# Fitting an antibody Fv to a Streptomyces LuxR-type protein

An arginine projects from a helix of the target, where loops from both antibody chains meet it. The target is an HTH luxR-type domain-containing protein from Streptomyces, possibly just one domain of it. All structures and binding effects here come from computation rather than experiment.

Target sequence: MPCPYQESDDGPLEGPVDLSRLTARERQVLLLLGGGPSNGELSRRLRISERTVKAHISRILIKTGQSTRLQAAMVSALHHDQLCPSPDCRWSLAAGSPPHDPGAGEVSAA

Starting Fv: VH: EVQLQESGPSLVKPSQTLSLTCSVTGDSVTSDAWNWIRKFPGNKLEYMGYIYYGGNTGYNPSLESRISITRDTSKNQYYLQLNSVTTEDTATYFCARGELFEYFDYWGQGTTLTVSS VL: QAVVTQESALTTSPGETVTLTCRSSTGAAIDDGGANWVQEKPDHLFTGLIGGYGSRIPGVPARFSGSLIGDKAALTITGAQTEDEAIYFCALVYGLTWVFGGGTKLTVL

Predicted starting complex, target first:
């Protein structure tokens, strides 16, 4: 089966995604959405009400141009390197570090 | 320098549709969140809604059945339409720029609209 | 629907520090980022002062700062000036909209 997104500039998402307009809290919520948490889990982890969690998710959808929570989670996963605050995050897909020639077994992420 | 200016009629009869224009210079209506806010007699402000840089809109739930916000990117203008007005819609109407759900920075001077028979 | 409450009027003197407050009646409308603040000078001259998370809008004098004090949002003017005489509105992001307070008239004598 050929890739259904071969001719798309946006892949499976509803257009290009611009994360620069998210607030600090919205970026934090979006980061965590990539793990597929419940609103209750987000509420406890962020120490805010579930009502506030739902509001942040809705604002994220509006700002990223996505329609569903699942799509927001996909945005989170595909853009993890732009969201994660850790400079050494092993889950980043970024190619920001140049390849280097360490001893075998030193490389943690691609 | 960013400037916003409201224009439209100063008087509308009850049950009619109010239509206002915000003319923008110094920035593009496709670059930010573009808002409508009104100020009632007695200094009460009410947020009405926005049009975002991508063209999507959102409205105050209290107005959602009557309000429409649109734009014309070639004229660098955005518009407010409010249907089925009553005397309770008498207010000064402002357009304002900002980032969505974060801040407002530049406002127009406001245009006063009276709804009266 | 949240009701946003502000002091109706405050008086200060040039050089004094004054703090205006903003409170939601339900408490649910103030998030961890605080309130937005706008200034109205005579003849409907509105300008933004403070955005989300206490951020000062570019061009706003450094004497203006936004914060949270308990369950209230606060606007502090450190070293008030005569030109700061104005009406100050707070705005809270609530769901997908904004709710404004009734405004505080600040007099600088």
């Amino acid at each position: 089966m050929p890739c259904p997104y071969q001719e798309s500039d946006d892949g499976p998402l509803e257009g290009p995604v611009d994360l620069s307009r998210l607030t600090a809290r919205e970026r934090q919520v979006l980061l965590l959405l990539g793990g597929g948490p419940s609103n209750g889990e987000l509420s406890r982890r962020l120490r805010i009400s579930e009502r506030t969690v739902k509001a942040h998710i809705s604002r994220i959808l509006i700002k990223t141009g996505q329609s569903t929570r699942l799509q927001a989670a996909m945005v989170s996963a595909l853009h993890h390197d732009q969201l994660c605050p850790s400079p050494d995050c092993r889950w980043s897909l970024a190619a920001g570090s140049p390849p280097h020639d360490p001893g075998a077994g030193e490389v943690s992420a691609a | 320098e960013v400037q916003l200016q409201e224009s439209g009629p100063s008087l509308v009869k009850p049950s009619q549709t109010l239509s206002l224009t915000c003319s923008v210079t110094g920035d593009s209506v496709t670059s930010d969140a573009w808002n409508w806010i009104r100020k009632f007699p007695g200094n009460k402000l009410e947020y009405m809604g926005y049009i975002y840089y991508g063209g999507n809109t959102g409205y105050n739930p209290s107005l959602e059945s009557r309000i429409s916000i649109t734009r014309d990117t070639s004229k660098n203008q955005y518009y407010l339409q409010l249907n089925s007005v009553t005397t309770e819609d008498t207010a000064t109407y402002f357009c304002a720029r900002g980032e969505l759900f974060e801040y407002f920075d530049y406002w127009g001077q406001g245009t006063t609209l009276t709804v009266s028979s | 629907q949240a009701v946003v409450t502000q002091e109706s009027a405050l008086t200060t003197s040039p050089g004094e520090t004054v703090t205006l407050t903003c409170r939601s009646s339900t408490g649910a409308a103030i998030d961890d980022g605080g309130a937005n603040w706008v200034q109205e000078k005579p003849d409907h001259l509105f300008t933004g002062l403070i955005g989300g998370y206490g951020s000062r809008i570019p061009g706003v004098p450094a004497r203006f700062s936004g914060s949270l004090i308990g369950d209230k949002a606060a606007l502090t003017i450190t070293g008030a000036q005569t030109e700061d005489e104005a009406i100050y509105f707070c705005a809270l992001v609530y769901g997908l909209t904004w709710v404004f307070g009734g405004g505080t008239k600040l007099t600088v004598l």

That arginine is target Arg59, initially contacted by heavy Phe101 and light Val93, Gly95 and Leu96. Numbering runs sequentially along each chain. Binder residues are labelled heavy or light, and all others belong to the target. Each mutant is built on, and compared with, the best design so far, called the template.

## Mutant 1

What does heavy Y52L with light D31L/Y53F do?

Prediction: These swaps are expected to hurt. In the template, heavy Tyr52 (CDR-H2) rests against target Lys63, light Tyr53 (CDR-L2) lies on Thr23 and Arg25, and light Asp31 (CDR-L1) grazes His56 and Arg59. The mutant cannot be placed reliably. Each swap removes a polar group, perhaps a poor match for this charged surface.

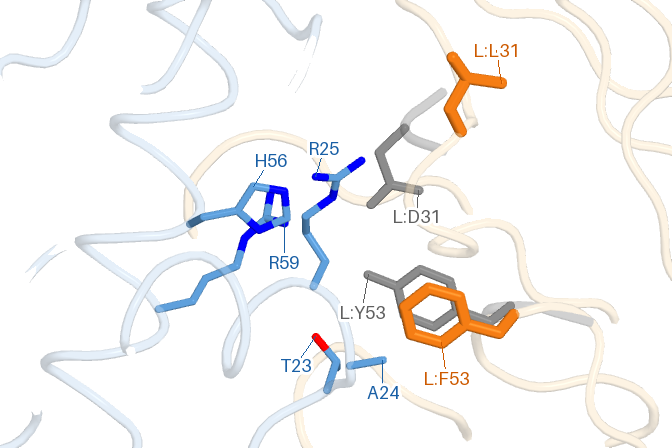
Light Y53F and D31L, overlaid on the template pose near target Thr23, Arg25, His56 and Arg59, with old side chains gray, new ones orange and target residues blue. Throughout, dashed lines are the polar contacts of just the one model drawn; the text follows the consensus of the predictions, so the two can differ.

## Mutant 2

How does heavy Y52Q/E102R with light V93Q fare?

Prediction: Predicted binding is weaker. The swaps replace side chains that meet target Lys63, Thr23 and Arg59, respectively, and no dependable pose emerges. An arginine at heavy 102 (CDR-H3) might be repelled by this basic site, though its effect is not isolated.

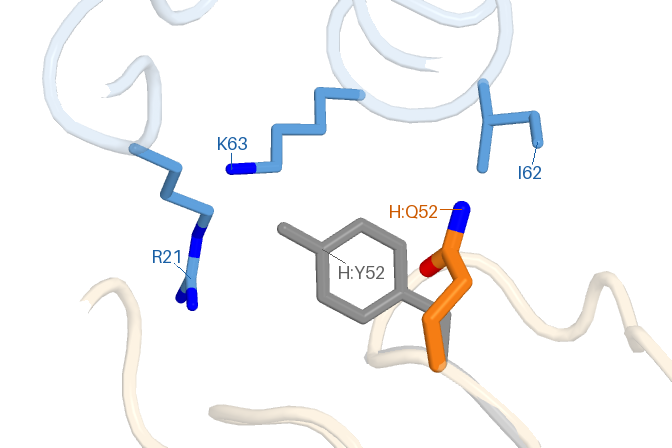
Heavy Y52Q, overlaid on the template pose near target Arg21, Ile62 and Lys63.

## Mutant 3

What follows from heavy D32Y/L100E with light G95Q?

Prediction: The combination is expected to hurt. Heavy Asp32 (CDR-H1) only brushes target Arg21, but heavy Leu100 (CDR-H3) and light Gly95 (CDR-L3) hydrogen-bond through their backbones to Lys63 and Arg59. New side chains may reshape those loops, although the mutant's placement is too uncertain to tell.

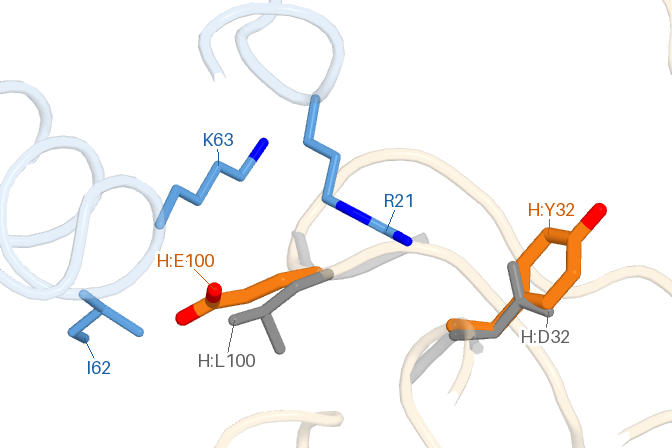
Heavy L100E and D32Y, overlaid on the template pose near target Arg21, Ile62 and Lys63.

## Mutant 4

What about heavy D32K with light S55N?

Prediction: Predicted binding is stronger, and both swaps enter the template. Heavy Lys32 skims target Arg21 just as the aspartate does, while light 55 (CDR-L2) stays off the target. Heavy Leu100 gains a hydrophobic contact with Ile62. The swaps' own contacts do not explain the gain.

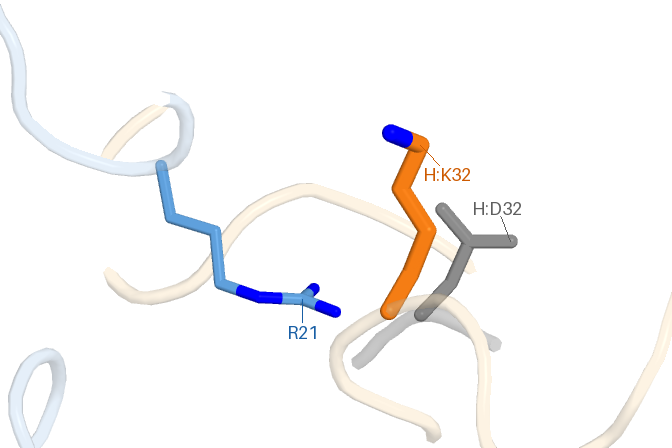
Heavy D32K beside target Arg21.

## Mutant 5

What happens with heavy Y53L and light V93W?

Prediction: Predicted binding is much weaker, with no trustworthy pose. In the template, heavy Tyr53 (CDR-H2) lies against target Arg21 and hydrogen-bonds to the Lys63 backbone, a bond that a leucine side chain cannot make. Tryptophan also adds bulk where light Val93 (CDR-L3) meets Arg59.

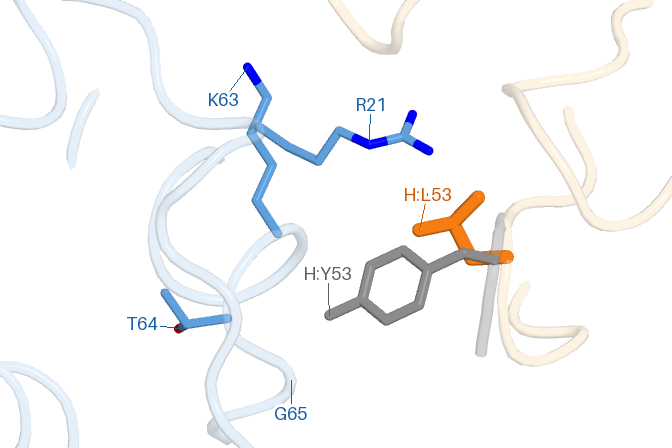
Heavy Y53L near target Arg21, Lys63, Thr64 and Gly65.

## Mutant 6

How does heavy Y52W/E99D/L100M compare?

Prediction: It is expected to hurt badly, and its position on the target is unresolved. Heavy Tyr52 and Leu100 both contact target Ile62 and Lys63 in the template, while heavy Glu99 (CDR-H3) forms a salt bridge with Arg21. Although the swaps preserve chemical class, aspartate may fall short and tryptophan may crowd its neighbors.

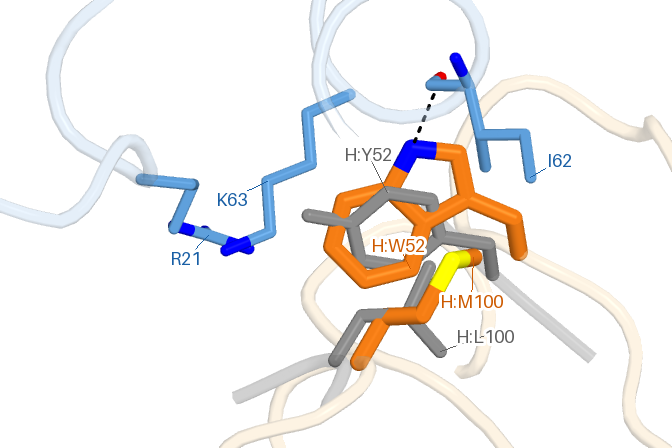
Heavy Y52W and L100M near target Arg21, Ile62 and Lys63.

## Mutant 7

What comes of heavy G54N/T57I with light Y53T?

Prediction: This set is expected to help, and it becomes the template. Heavy Asn54 (CDR-H2) hydrogen-bonds to the backbone of target Ile62, which glycine has no side chain to reach, and heavy Asn56 settles against the same residue. Heavy 57 stays clear of the target.

Light Thr53 gives up the tyrosine's contacts with Thr23 and Arg25, while light Val93 and Leu96 loosen from Arg59 and Ser58, respectively. The CDR-H2 gains plausibly outweigh these losses.

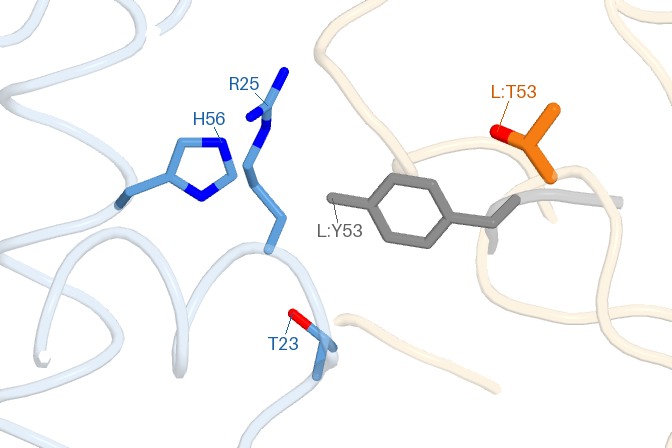
Light Y53T near target Thr23, Arg25 and His56.

## Mutant 8

What is the effect of heavy L100V with light Y94D/G95L?

Prediction: Predicted binding is weaker. In CDR-L3, light Asp94 gains a salt bridge with target Arg51 and light Leu95 leans on it, while heavy Val100 touches Ile62 and heavy Glu102 pairs with Lys63. However, the backbone hydrogen bonds from heavy 100 to Lys63 and light 95 to Arg59 disappear, along with some packing on Ile62 and Arg21. The new charge pairs apparently do not compensate.

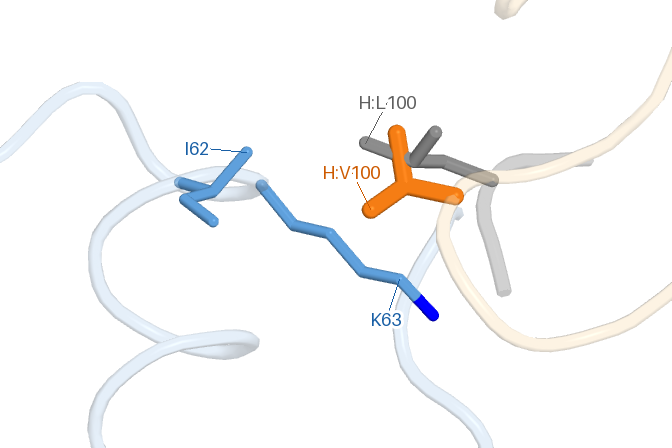
Heavy L100V beside target Ile62 and Lys63.

## Mutant 9

Where does heavy Y52D/N54V/L100D lead?

Prediction: A large loss of binding is predicted, with no reliable pose. Valine cannot reproduce heavy Asn54's hydrogen bond to target Ile62. The aspartates might seem suited to Lys63, but they put short, charged groups beside the hydrophobic Ile62, which may be costly.

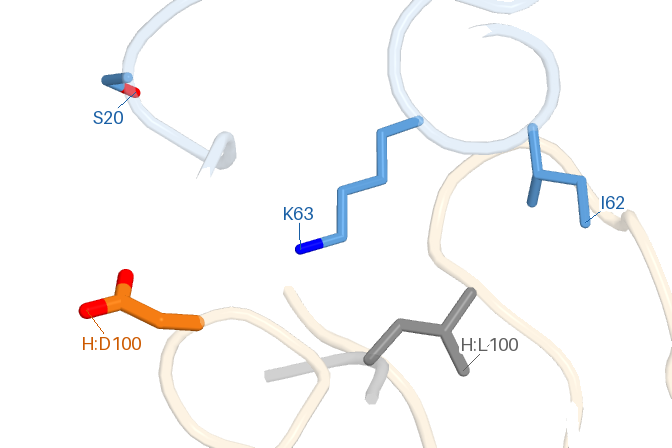
Heavy L100D, overlaid on the template pose near target Ser20, Ile62 and Lys63.

## Mutant 10

What does heavy Y52F/N54R/N56R change?

Prediction: These swaps are expected to hurt considerably. Heavy Phe52 meets target Arg21 and Lys63, and heavy Arg54 and Arg56 hydrogen-bond to the backbones of Pro16 and Gly65. All three positions lose Ile62, and heavy Glu99 loses its packing on Arg21. The long arginines seem to overshoot a spot that asparagines fit.

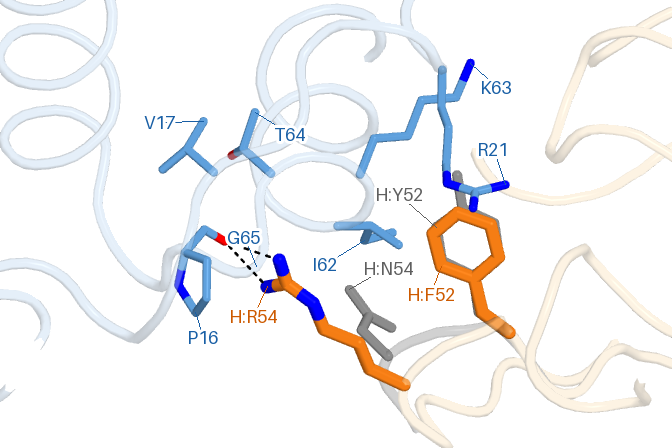
Heavy Y52F and N54R near target Pro16, Arg21, Ile62, Lys63 and Gly65.

## Mutant 11

How does light G33Q/V93W fare?

Prediction: Predicted binding is weaker. Light Trp93 presses on target Arg59, which the valine only grazes in this template, and light Gln33 (CDR-L1) just reaches it. Despite small gains elsewhere, the backbone hydrogen bonds of light Gly95 and heavy Leu100 are lost, and heavy Glu102 approaches the like-charged Glu26. The bulky ring may be shifting the Fv.

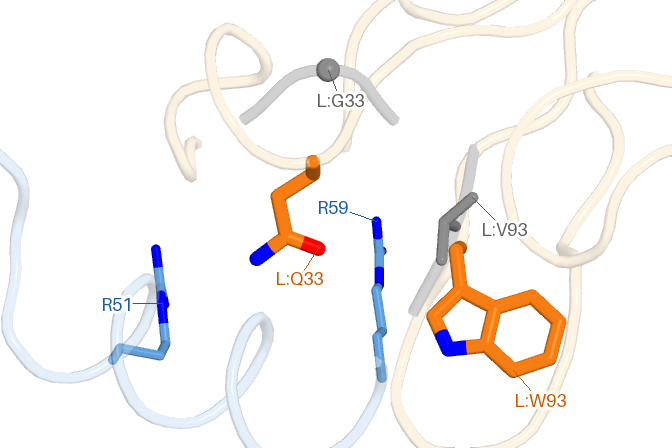
Light G33Q and V93W near target Arg51 and Arg59, with the template overlaid on the mutant pose.

## Mutant 12

What about light I30T/G33Q?

Prediction: Predicted binding is essentially unchanged, and the template stays. Neither CDR-L1 position holds a steady contact with the target before or after the swaps, which fits the neutral result.

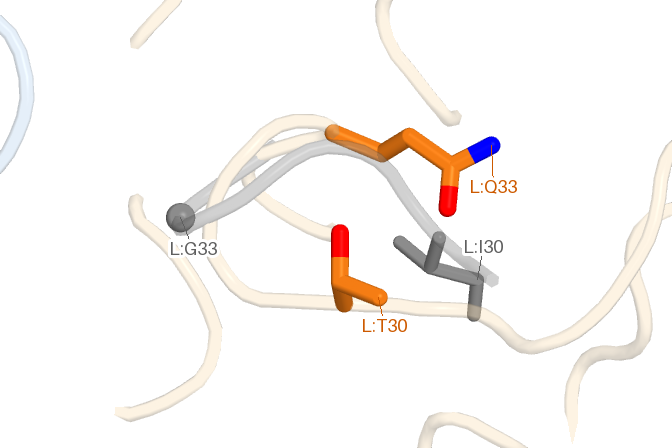
Light I30T and G33Q, with the template overlaid on the mutant pose and no target residue close enough to draw.

## Mutant 13

What follows from light G33Q/G54S/W98L?

Prediction: The trio is expected to help, and all three swaps carry forward. Light Gln33 now lies against target Thr52 and Arg59, with its amide well suited to the hydrogen bond it makes with the arginine. Light Asp32 gains a backbone hydrogen bond to His56.

Light 54 (CDR-L2) and 98 (CDR-L3) remain off the target. Since G33Q brings no predicted gain in mutants 11 and 12, its partners here may help position the loop.

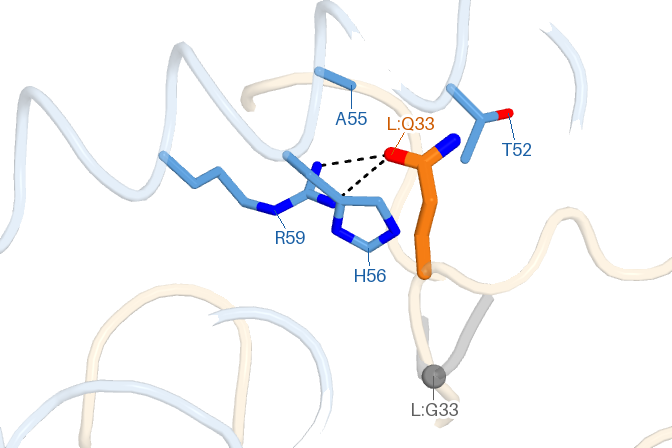
Light G33Q near target Thr52, Ala55, His56 and Arg59.

## Mutant 14

What happens with heavy K32T/Y53G and light D32R?

Prediction: Predicted binding is far weaker. Light Asp32 forms a salt bridge with target Arg25, touches Ile48 and hydrogen-bonds to His56. Arginine keeps none of this, probably in part through charge repulsion. Heavy Gly53 abandons the tyrosine's hold on Arg21 and Lys63, while heavy 32 still only brushes Arg21. Heavy Glu99 gains a salt bridge with Lys63, but heavy Leu100 loses its hydrogen bond there.

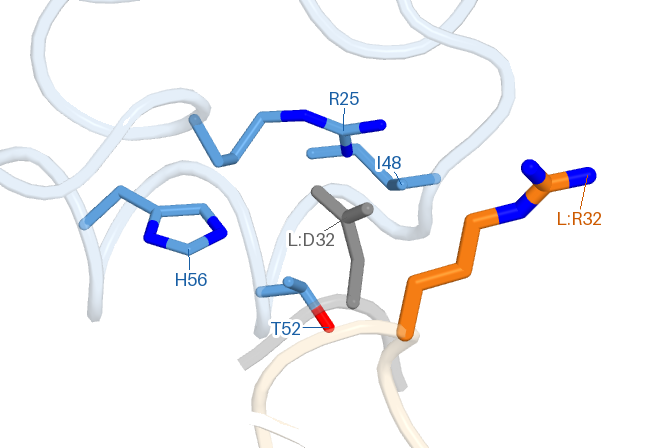
Light D32R near target Arg25, Ile48, Thr52 and His56.

## Mutant 15

How does heavy N56F with light D32T/Q33W compare?

Prediction: It is expected to hurt. The rings cover more surface: heavy Phe56 extends from target Ile62 to Gly65 and Gln66, and light Trp33 spans Thr52, Ala55, His56 and Arg59. Yet light 33 loses its hydrogen bond to Arg59, heavy Leu100 loses its bond to Lys63, and light Thr32 lacks the aspartate's links to Arg25 and His56. Extra packing seems a poor substitute for these polar contacts.

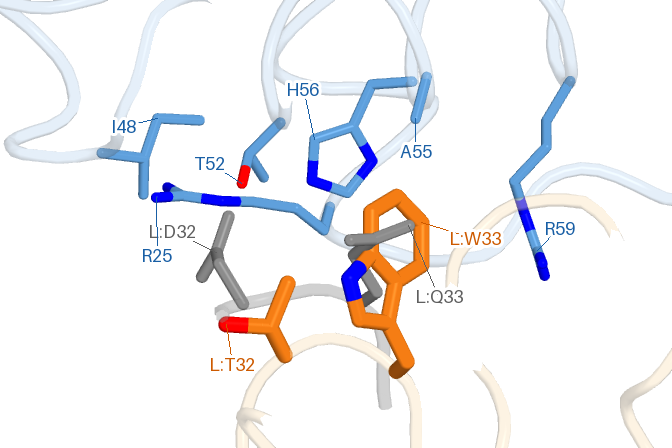
Light Q33W and D32T near target Arg25, Thr52, His56 and Arg59.

## Mutant 16

What does heavy I57T with light A29V do?

Prediction: Predicted binding is weaker. Neither heavy 57 nor light 29 (CDR-L1) contacts the target steadily in either design. Nearby, however, heavy Asn56 leaves target Ile62, and light Asp32 loses Ile48 and its backbone bond to His56. The swaps may act indirectly through loop shape.

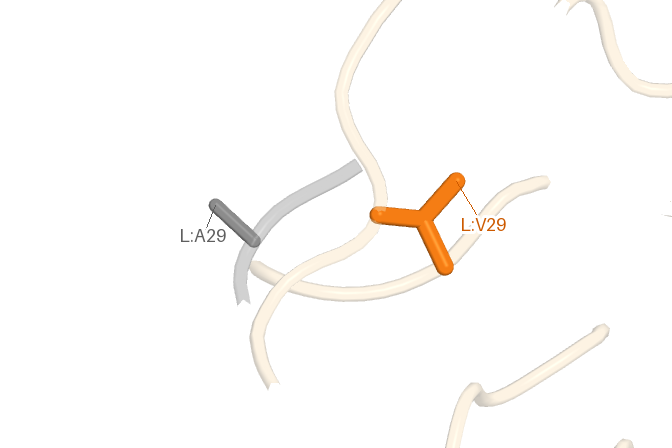
Light A29V, with no target residue close enough to draw.

## Mutant 17

What comes of heavy L100G with light L96I?

Prediction: The pair is expected to hurt severely, and no convincing pose forms. Glycine may loosen the loop that holds heavy Leu100's backbone against target Lys63. Isoleucine branches closer to the backbone than light Leu96 (CDR-L3), and may fit its place against Ser58, Arg59 and Ile62 poorly.

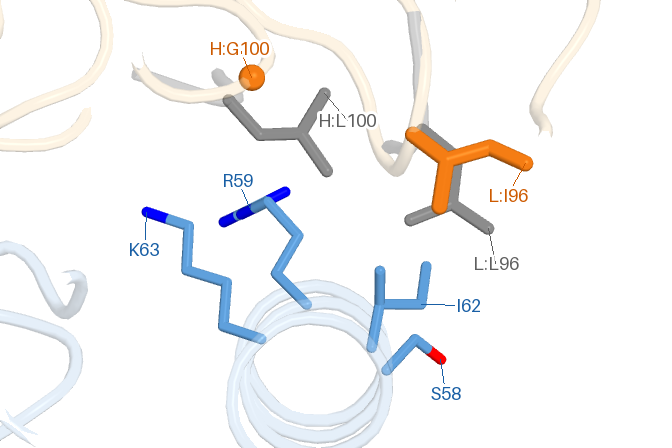
Light L96I and heavy L100G, overlaid on the template pose near target Ser58, Arg59, Ile62 and Lys63.

## What this target wants

The best design is mutant 13, which carries heavy D32K/G54N/T57I and light G33Q/Y53T/G54S/S55N/W98L. Its predicted binding is much stronger than the starting Fv's, and its interface is modelled with confidence.

Final Fv: VH: EVQLQESGPSLVKPSQTLSLTCSVTGDSVTSKAWNWIRKFPGNKLEYMGYIYYNGNIGYNPSLESRISITRDTSKNQYYLQLNSVTTEDTATYFCARGELFEYFDYWGQGTTLTVSS VL: QAVVTQESALTTSPGETVTLTCRSSTGAAIDDQGANWVQEKPDHLFTGLIGGTSNRIPGVPARFSGSLIGDKAALTITGAQTEDEAIYFCALVYGLTLVFGGGTKLTVL

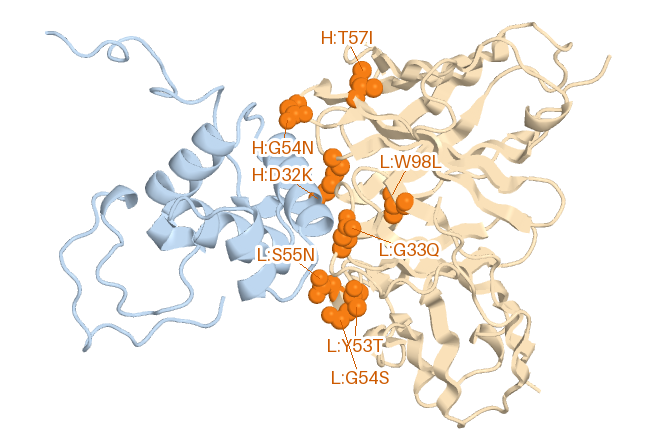
The final complex, with the target pale blue, the binder pale orange and side chains that differ from the start as orange spheres.

Because the swaps come in groups, individual preferences are inferences. On the heavy chain, the predictions favor tyrosines at 52 and 53 and compact amides at 54 and 56, around target Arg21, Ile62 and Lys63. They also favor keeping Glu99 paired with Arg21, Leu100 bonded through its backbone to Lys63, and Phe101 against Arg59.

On the light chain, they favor Asp32 facing target Arg25 and His56, Asp31 hydrogen-bonding to Ser49 and Thr52, and Gln33 where the loop lets it reach Arg59. Gly95 and Leu96 complete the hold around Arg59, while light Tyr53 appears dispensable.

The predictions argue against arginine at light 32 or heavy 54 and 56, tryptophan at light 93, and replacing heavy Tyr52 or Leu100. Above all, they disfavor trading established hydrogen bonds for extra bulk or new charge pairs.